Antibody Fv replacements against an Acholeplasmataceae cytosolic protein

The surface covered by the binder lay mainly at the amino terminus of the target, a cytosolic protein from an Acholeplasmataceae bacterium, possibly represented here by a single domain. It comprised a short helix, its flanking loops and the start of a strand, together with a loop and helix from later in the chain. All structures and outcomes described here were computed, and none was tested at the bench.

Target sequence: MMRFSDYFRNDFETSDNHYLPELRTRYYRCRNEAAMEQVLNVAKAENAKIRDVNDVHNEIFFETPKYSCIATVISPTLTETAVDFKVTTNKLLPMGAGRKIIMRLYEMLNQKLPFKGVGLYK

Starting Fv: VH: EVHLVESGGALVKPGGSLKLSCAASGFTVSDYVMSWVRQTPDKRLEWVATISTGSGSTYYPDSVKGQFTISRDNAKNTLYLQMSSLKSEDTAMYYCSINDHGIGNYWGQGTSVTVSS VL: DVLMTQTPLSLPVSLGDQASISCKSSQSLVDDDGNIILEWYLQKPGQSPKLLVYKVSTRESGVPDRFSGSGSGTDFTLKISRVEAEDLGTYYCFQLKNGRPAFGGGTKLEIK

Predicted complex (target, then binder):
């Protein structure tokens, strides 16, 4: 359950130890390149503009009129890949909209990649 | 232990300005969402400002937007409320509070502002 | 805008009585996730307000179990099963819907 204070945030990000289970880092049984490709497909499904693909840091920056997102795609092993999101909204009072955006992005990834688990490296 | 002490309340004339302070101990002000809530002489409570964690997005009701500014100084561990163009309806006891699972999980004792000619 | 109407304005009781305080909103307080932000505060004379209940029915740490919150949609109630002298003061409800926080007008709990 979101804390009262989260209703006043424009920034939400995922992590292995996030107190909200739905915002914990998700891991997939795939190579890095496959996860990168599906993140781009998720951004296209969101009608987002891809602003940058940074191969050095394995980041994809995309944005819509309602939010911006940095996706980080890191592979602890050759066949295990983590995807993290940082979402920024620009609303006067956001009511925690970034949480729902991340949940939607992950739900699309789960349909496109073989899901392994959440929060595996706490 | 968490402790909040408001100060800076005064008698001011209409149109005047005043800056309230909320000195914090037992926590770091930038780690928490914090608010100012005022209590008018008729004992009604009214939320007037909130500042979020980190870089500090700010939020205000329409009644004081453009009139009040919430800010903090992390070096002094202190929350502020800058008030301008004060009117008689701004007369109130002003409380600062920490927001975790409510608008006021911890409150200070308040500081009194009176706007009168 | 969400209007909060709190009744009664004054509630005279004898110690040991059950007390019931009502807070009604002009619109449903249910958010997009099915959650409700509805809180109860007690302000004793000469003190700042104190959180009693949040999320309709969850007691804050240290609040006695004689306090119970309930309700849904637009109608909310705080009950005190056996009023003690330390419970006297003014009770306020609080809501956050569509980013427009508001307190109720208050209910003074006082001795007959």
């Amino acid at each position: 359950m979101m804390r009262f204070s989260d209703y006043f945030r424009n920034d939400f990000e995922t992590s292995d130890n996030h107190y909200l289970p739905e915002l914990r880092t998700r891991y997939y049984r795939c190579r890095n390149e496959a996860a990168m490709e599906q993140v781009l497909n998720v951004a296209k499904a969101e009608n987002a503009k891809i602003r940058d693909v940074n191969d050095v840091h394995n980041e994809i920056f995309f944005e819509t009129p309602k939010y911006s997102c940095i996706a980080t795609v890191i592979s602890p092993t050759l066949t295990e890949t983590a995807v993290d999101f940082k979402v920024t909204t620009n609303k006067l009072l956001p009511m925690g909209a970034g949480r729902k955006i991340i949940m939607r992005l992950y739900e699309m990834l789960n349909q496109k990649l073989p899901f392994k688990g959440v929060g595996l490296y706490k | 232990e968490v402790h909040l002490v408001e100060s800076g309340g005064a008698l001011v004339k209409p149109g005047g300005s005043l800056k309230l302070s909320c000195a914090a101990s037992g926590f770091t002000v930038s780690d928490y969402v914090m608010s100012w809530v005022r209590q008018t002489p008729d004992k009604r409570l009214e939320w007037v400002a909130t500042i979020s964690t980190g870089s500090g997005s700010t939020y205000y009701p329409d009644s004081v937007k453009g009139q009040f500014t919430i800010s903090r100084d992390n070096a002094k561990n202190t929350l502020y409320l800058q008030m301008s163009s004060l009117k008689s309806e701004d007369t109130a006891m002003y409380y600062c509070s920490i927001n975790d699972h409510g608008i006021g999980n911890y409150w200070g004792q308040g500081t009194s502002v009176t706007v009168s000619s | 805008d969400v209007l909060m109407t709190q009744t009664p304005l004054s509630l005279p009781v004898s110690l040991g009585d059950q007390a019931s305080i009502s807070c009604k909103s002009s619109q449903s307080l249910v958010d997009d996730d099915g959650n409700i932000i509805l809180e109860w505060y007690l302000q004793k004379p000469g003190q700042s307000p104190k959180l009693l209940v949040y999320k309709v029915s969850t007691r804050e740490s240290g609040v006695p179990d004689r306090f119970s919150g309930s309700g849904s949609g637009t109608d909310f109630t705080l009950k005190i099963s056996r009023v003690e002298a330390e419970d006297l003061g003014t009770y306020y409800c609080f809501q956050l819907k569509n980013g427009r926080p508001a307190f109720g007008g208050g209910t003074k709990l006082e001795i007959k």

Residues were numbered sequentially along each chain, without an antibody numbering scheme. Each design was built on the best one so far, called the reference, and compared with it. The starting Fv, which could not be placed on the target with confidence, was the first reference.

1. Heavy-chain Ile103 to Lys was flagged as probably looser in predicted binding than the reference. This replacement put a positive charge at a hydrophobic position in CDR-H3. Neither design had a reliable pose, so contacts could not explain the difference, and Ile103 was kept.

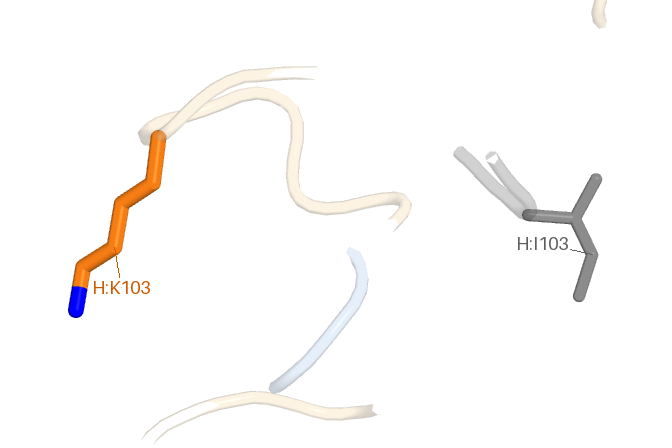
Heavy-chain Ile103 to Lys, with no target residue near enough to draw; close-ups show the old side chain in gray, the new in orange and target residues in blue. The close-ups each come from a single predicted structure, whose polar contacts are dashed; the text goes by what most predictions agree on, which may be fewer bonds.

2. The affinity of the heavy-chain Asn105 to Val design was estimated to be higher than that of the reference. The Fv now had a defined pose, although Val105 made no persistent contact with the target. The branched, nonpolar side chain may have acted indirectly by shaping CDR-H3. This design became the reference.

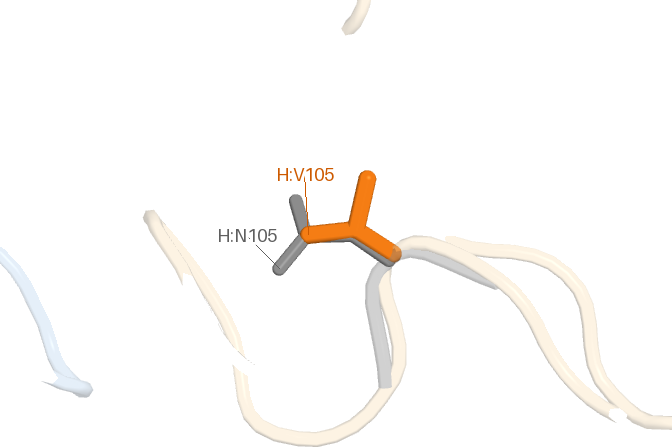
Heavy-chain Asn105 to Val, with no target residue in range.

3. Swapping in heavy-chain Ser52 to Leu and light-chain Leu96 to Ala left a much weaker predicted binder, with no dependable pose. In the reference, Ser52 of CDR-H2 hydrogen-bonded to the backbone of target Phe8, and Leu96 of CDR-L3 lay against target Phe4, Tyr7 and Phe8. One replacement removed a hydroxyl and the other removed hydrophobic bulk, so either could have been responsible. Both were discarded.

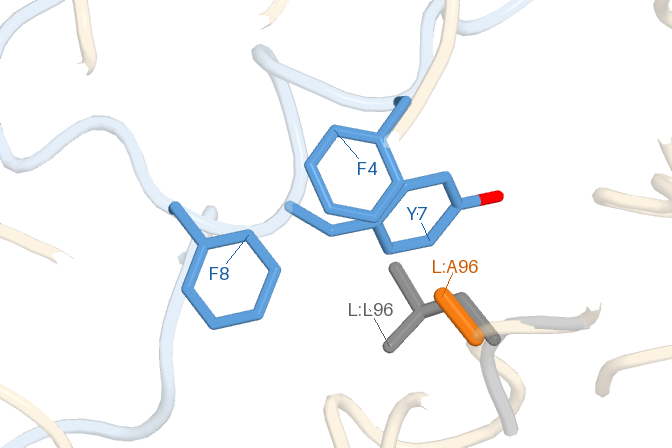
Light-chain Leu96 to Ala, with target Phe4, Tyr7 and Phe8.

4. Our calculations indicated that heavy-chain Asp100 to Leu with heavy-chain Ile103 to Met strongly disfavored complex formation. Asp100 in CDR-H3 had formed a salt bridge with target Arg3 and, through its backbone, hydrogen bonds with target Phe4 and Ser5, while Ile103 had rested on target Phe4. The new design could not be positioned reliably. Loss of the carboxylate was a plausible cause, but the effects were not separated, and neither replacement was kept.

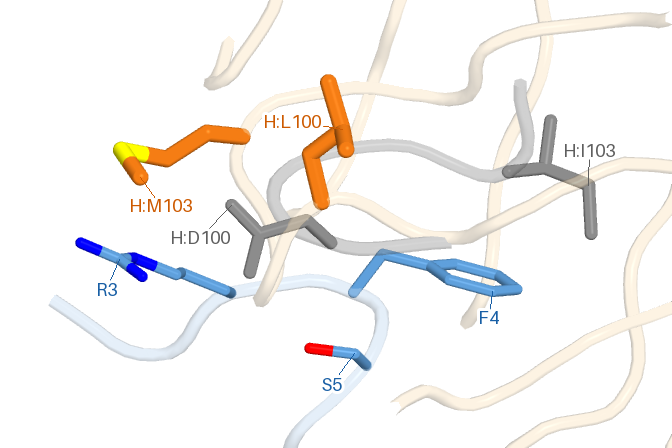
Heavy-chain Asp100 to Leu and Ile103 to Met, with target Arg3, Phe4 and Ser5.

5. The modelled interface for heavy-chain Tyr59 to Phe with light-chain Asp32 to Glu was likely as good as that of the reference. Phe59 in CDR-H2 covered target Phe8 and Met95 as the tyrosine had, suggesting that the ring mattered more than its hydroxyl. In CDR-L1, Asp32 had only grazed target Lys100, whereas the longer Glu32 formed a salt bridge with it. The new ion pair brought no net gain in this combination, and the reference stood.

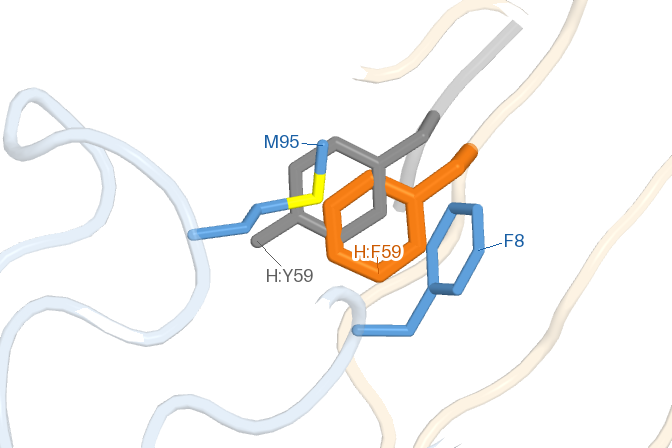
Heavy-chain Tyr59 to Phe, with target Phe8 and Met95.

6. Under heavy-chain Ser57 to Gly and light-chain Asp32 to Glu, the predicted interface became stronger. Glu32 again bridged to target Lys100. In CDR-H2, Ser57 had hydrogen-bonded to target Asn10, whereas Gly57 only brushed target Asn10 and Met95. Glycine may have allowed a more comfortable loop conformation, and the comparison with design 5 hinted at a role for it, but it was never tested alone. Both replacements were carried forward.

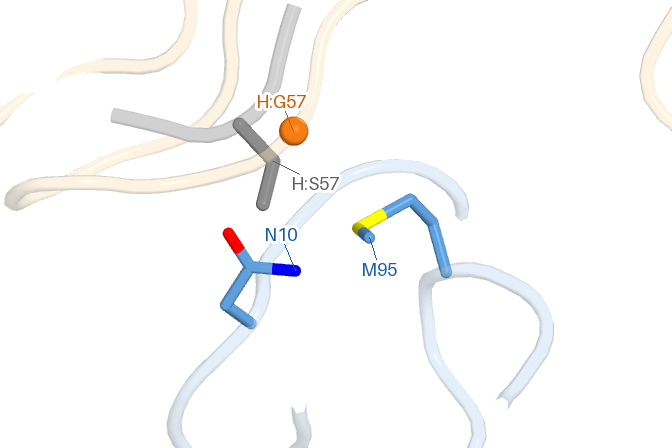
Heavy-chain Ser57 to Gly, with target Asn10 and Met95.

7. Heavy-chain Asn99 to His with light-chain Asn35 to Ser was marked as a probably looser binder in the model. Asn99 in CDR-H3 had packed against target Phe4; His99 also reached target Arg3 and made a backbone hydrogen bond to target Ser5. In CDR-L1, Ser35 traded the packing of Asn35 on target Met2 for a hydrogen bond to target Tyr7. However, neighboring heavy-chain Asp100 lost its salt bridge to target Arg3 and a hydrogen bond to the Ser5 backbone. The new contacts apparently did not compensate, and the pair was dropped.

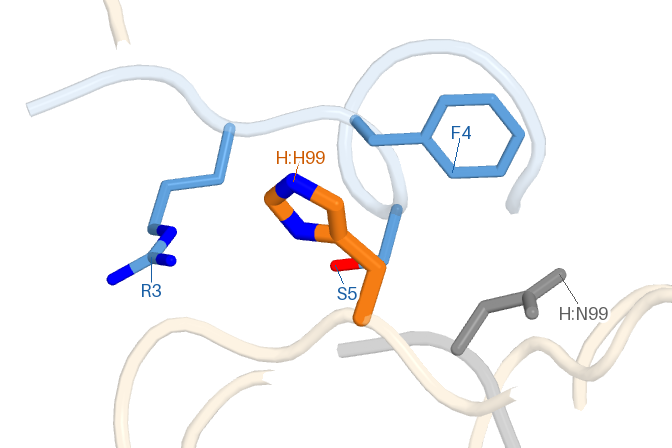
Heavy-chain Asn99 to His, with target Arg3, Phe4 and Ser5.

8. For light-chain Val30 to Glu with light-chain Leu38 to Phe, the estimated affinity exceeded that of the reference. Neither CDR-L1 position touched the target consistently, before or after, so contacts did not account for the gain. Added negative charge near a basic surface, or altered support for the loop, were possible explanations. Both replacements entered the reference.

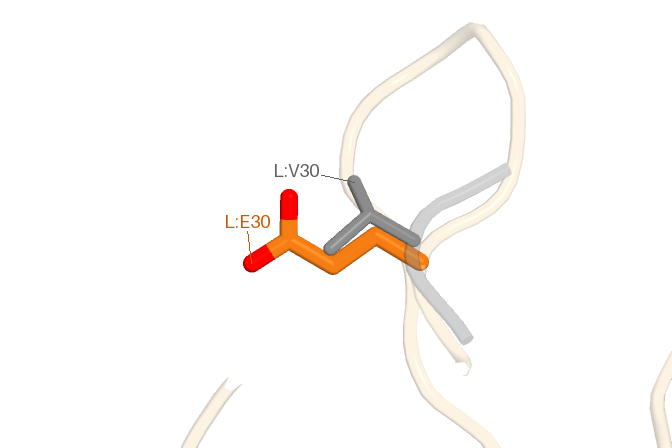
Light-chain Val30 to Glu, with no target residue close enough to show.

9. Introducing heavy-chain Asp100 to Tyr gave a far weaker binder in the prediction. The salt bridge to target Arg3 and the hydrogen bonds to target Phe4 and Ser5 gave way to an uncertain pose. This single replacement agreed with design 4 in suggesting that the position suited a small, polar or acidic side chain better than a larger uncharged one. Asp100 was retained.

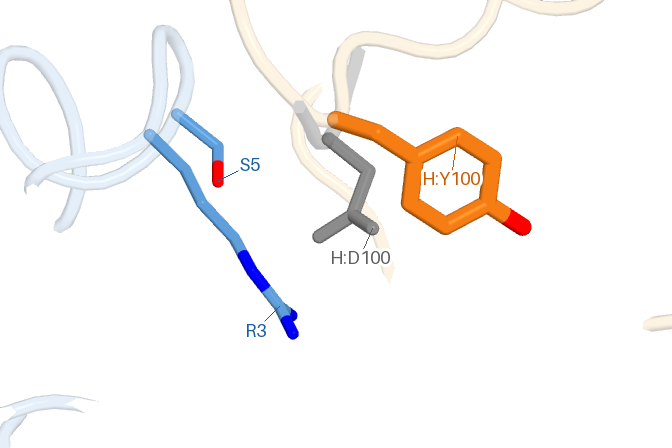
Heavy-chain Asp100 to Tyr, with target Arg3 and Ser5.

10. The calculations showed that heavy-chain Thr53 to Val with light-chain Leu96 to Ala disfavored association. Val53 in CDR-H2 still packed on target Arg9 but, lacking a hydroxyl, lost the threonine's hydrogen bonds to target Asn10 and Asp11. Ala96 reached only target Phe4, giving up Tyr7 and Phe8. Heavy-chain Val33 also lost contact with target Phe8 and Arg9, and heavy-chain Ser52 its bond to the target Asn10 backbone. Either replacement could have loosened this region, and neither was adopted.

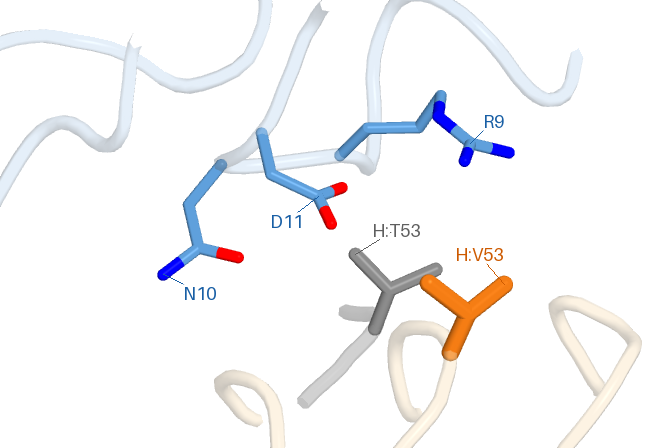
Heavy-chain Thr53 to Val, with target Arg9, Asn10 and Asp11.

11. The computed interface for heavy-chain Gly102 to Glu was likely better than that of the reference. Gly102 had made marginal contact with target Phe4, and Glu102 made no lasting contact, but the bonding of CDR-H3 changed. Heavy-chain Asn99 gained hydrogen bonds to target Arg3 and the Ser5 backbone. Heavy-chain Asp100 gained one to target Ser5, while losing its salt bridge to target Arg3 and its bonds to the Phe4 and Ser5 backbone. The benefit may have come from resetting the loop, and that salt bridge appeared dispensable in the new arrangement. This design became the reference.

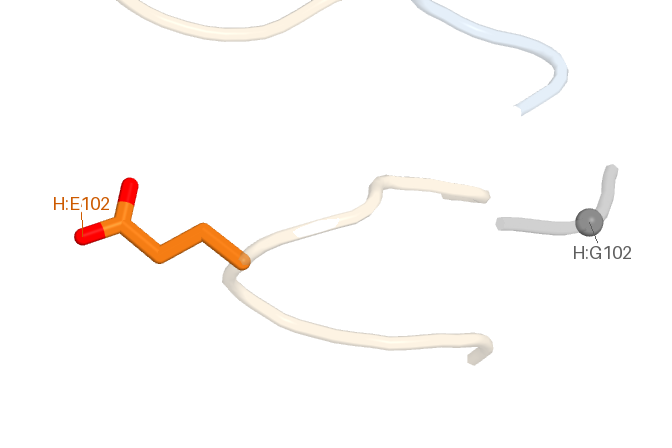
Heavy-chain Gly102 to Glu, with no target residue within drawing distance.

12. With heavy-chain Thr58 to Val and light-chain Asp31 to Glu, the modelled interface became neither stronger nor weaker. Position 58 in CDR-H2 only skimmed target Met95 with either side chain. In CDR-L1, Glu31 lost the hydrogen bond that Asp31 had made to target Tyr7. The bond from heavy-chain Asp100 to target Ser5 and the salt bridge from light-chain Asp33 to target Lys100 also disappeared. The contacts did not explain why these losses were tolerated, and the reference was unchanged.

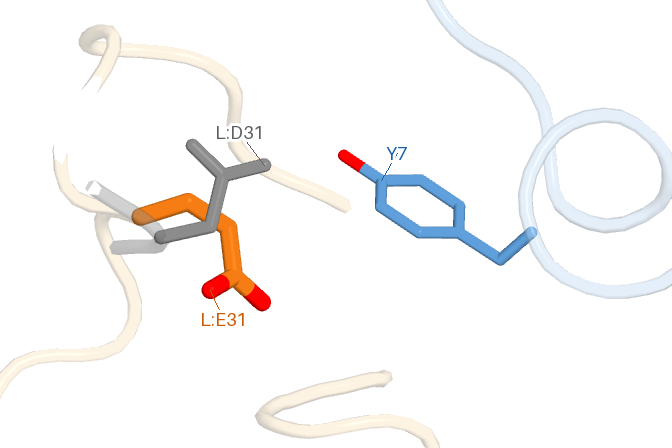
Light-chain Asp31 to Glu, with target Tyr7.

13. Heavy-chain Val33 to Gln was flagged as probably far looser in computed binding than the reference. Val33 in CDR-H1 had nestled against target Ser5, Phe8 and Arg9, and with glutamine no trustworthy pose remained. The longer, polar side chain presumably fitted poorly into a space suited to a compact hydrophobic one. Val33 was kept.

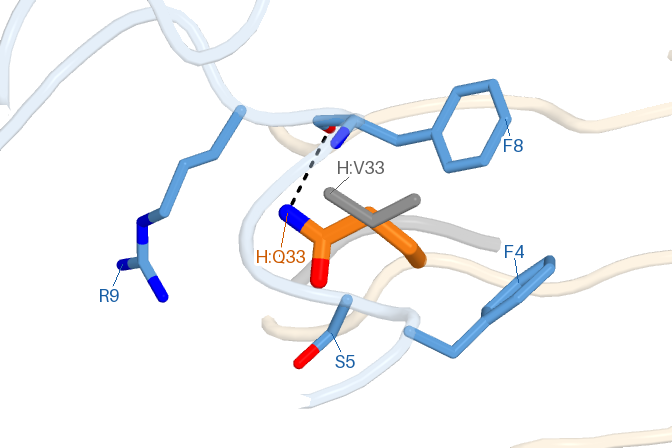
Heavy-chain Val33 to Gln, with target Phe4, Ser5, Phe8 and Arg9.

14. The affinity of the light-chain Leu96 to Ala design was estimated to be lower than that of the reference. Of target Phe4, Tyr7 and Phe8, alanine again reached only Phe4, and light-chain Tyr54 lost its packing on target Met1. Isolated here, the replacement was unfavorable by itself, probably because a methyl group could not span three aromatic rings. It likely contributed to the losses in designs 3 and 10, and Leu96 stayed.

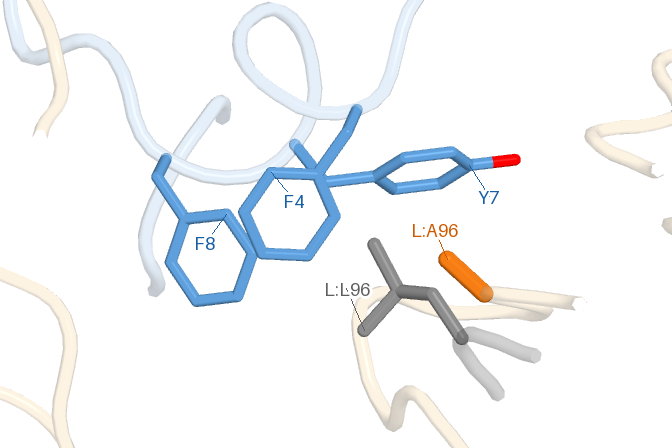
Light-chain Leu96 to Ala, shown with target Phe4, Tyr7 and Phe8.

15. Exchanging light-chain Phe94 for Leu left a binder predicted to be about as good as the reference. Phe94 in CDR-L3 had packed against target Phe4, which the smaller leucine scarcely reached. Other residues surrounding Phe4 may have made this contact less important. The replacement was not carried forward.

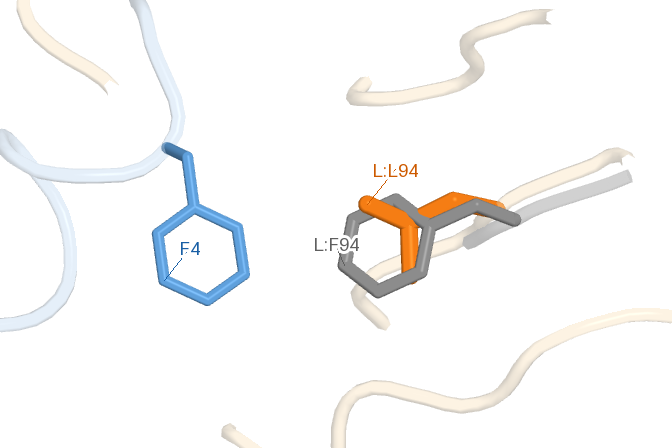
Light-chain Phe94 to Leu, with target Phe4.

16. Our calculations indicated that heavy-chain Asp31 to Glu was roughly neutral toward complex formation. Both acids lay at the edge of the interface in CDR-H1, in only slight contact with target Arg9, so the extra length gained no salt bridge. Heavy-chain His101 lost its packing on target Arg3 without evident cost. Asp31 remained.

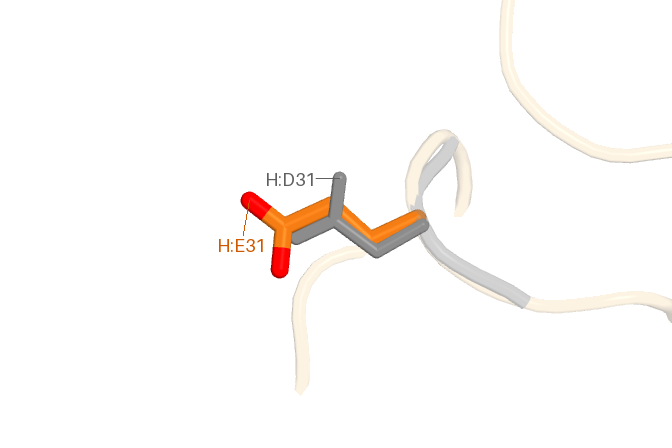
Heavy-chain Asp31 to Glu, with no target residue drawn.

17. The predicted interface for heavy-chain Ser55 to Pro was likely equal to that of the reference. Both residues made only glancing contact with target Asn10, and CDR-H2 apparently accommodated the more rigid proline. The reference was retained.

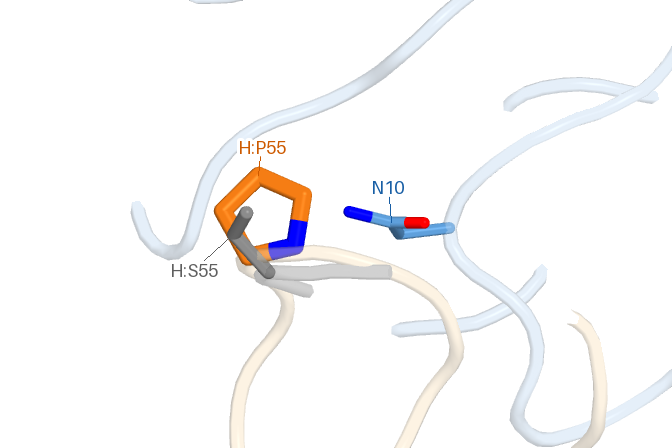
Heavy-chain Ser55 to Pro, with target Asn10.

The best design overall was design 11, which had a confidently modelled interface and was predicted to bind far better than the starting Fv. It carried heavy-chain Ser57 to Gly, Gly102 to Glu and Asn105 to Val, and light-chain Val30 to Glu, Asp32 to Glu and Leu38 to Phe.

Final Fv: VH: EVHLVESGGALVKPGGSLKLSCAASGFTVSDYVMSWVRQTPDKRLEWVATISTGSGGTYYPDSVKGQFTISRDNAKNTLYLQMSSLKSEDTAMYYCSINDHEIGVYWGQGTSVTVSS VL: DVLMTQTPLSLPVSLGDQASISCKSSQSLEDEDGNIIFEWYLQKPGQSPKLLVYKVSTRESGVPDRFSGSGSGTDFTLKISRVEAEDLGTYYCFQLKNGRPAFGGGTKLEIK

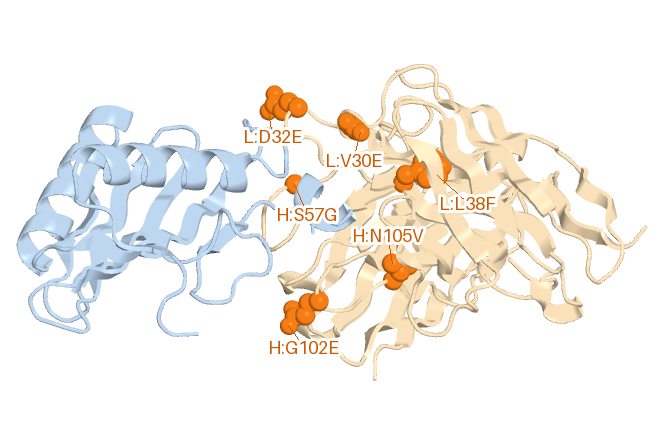
The whole final complex, with the target in pale blue, the binder in pale orange and side chains differing from the start as orange spheres.

The predictions favored a binder that enclosed target Phe4, Tyr7 and Phe8 with well-fitted nonpolar side chains. The clearest preferences were a compact valine at heavy-chain 33 and the reach of leucine at light-chain 96. Either Tyr or Phe served at heavy-chain 59, and either Phe or Leu at light-chain 94.

Around this core, the favored design placed small polar residues: heavy-chain Asn99 and Asp100 at target Arg3 and Ser5, and the hydroxyls of heavy-chain Ser52 and Thr53 along target Phe8 to Asp11. Of these, only Asp100 was replaced alone. Acidic residues met the target's positive charges, with light-chain Glu32 and Asp33 at Lys100, Asp33 also at Arg99, and light-chain Glu39 at Arg3, although single salt bridges did not reliably track the outcome. Heavy-chain Val105 and Glu102, and the light-chain Glu30 and Phe38 pair, were favored without steady target contact, possibly through loop shape or charge.

The predictions argued against enlarging heavy-chain Val33 to a polar residue, putting a bulky uncharged side chain at heavy-chain 100, or shortening light-chain Leu96. Less certainly, they also argued against removing the hydroxyls at heavy-chain 52 and 53.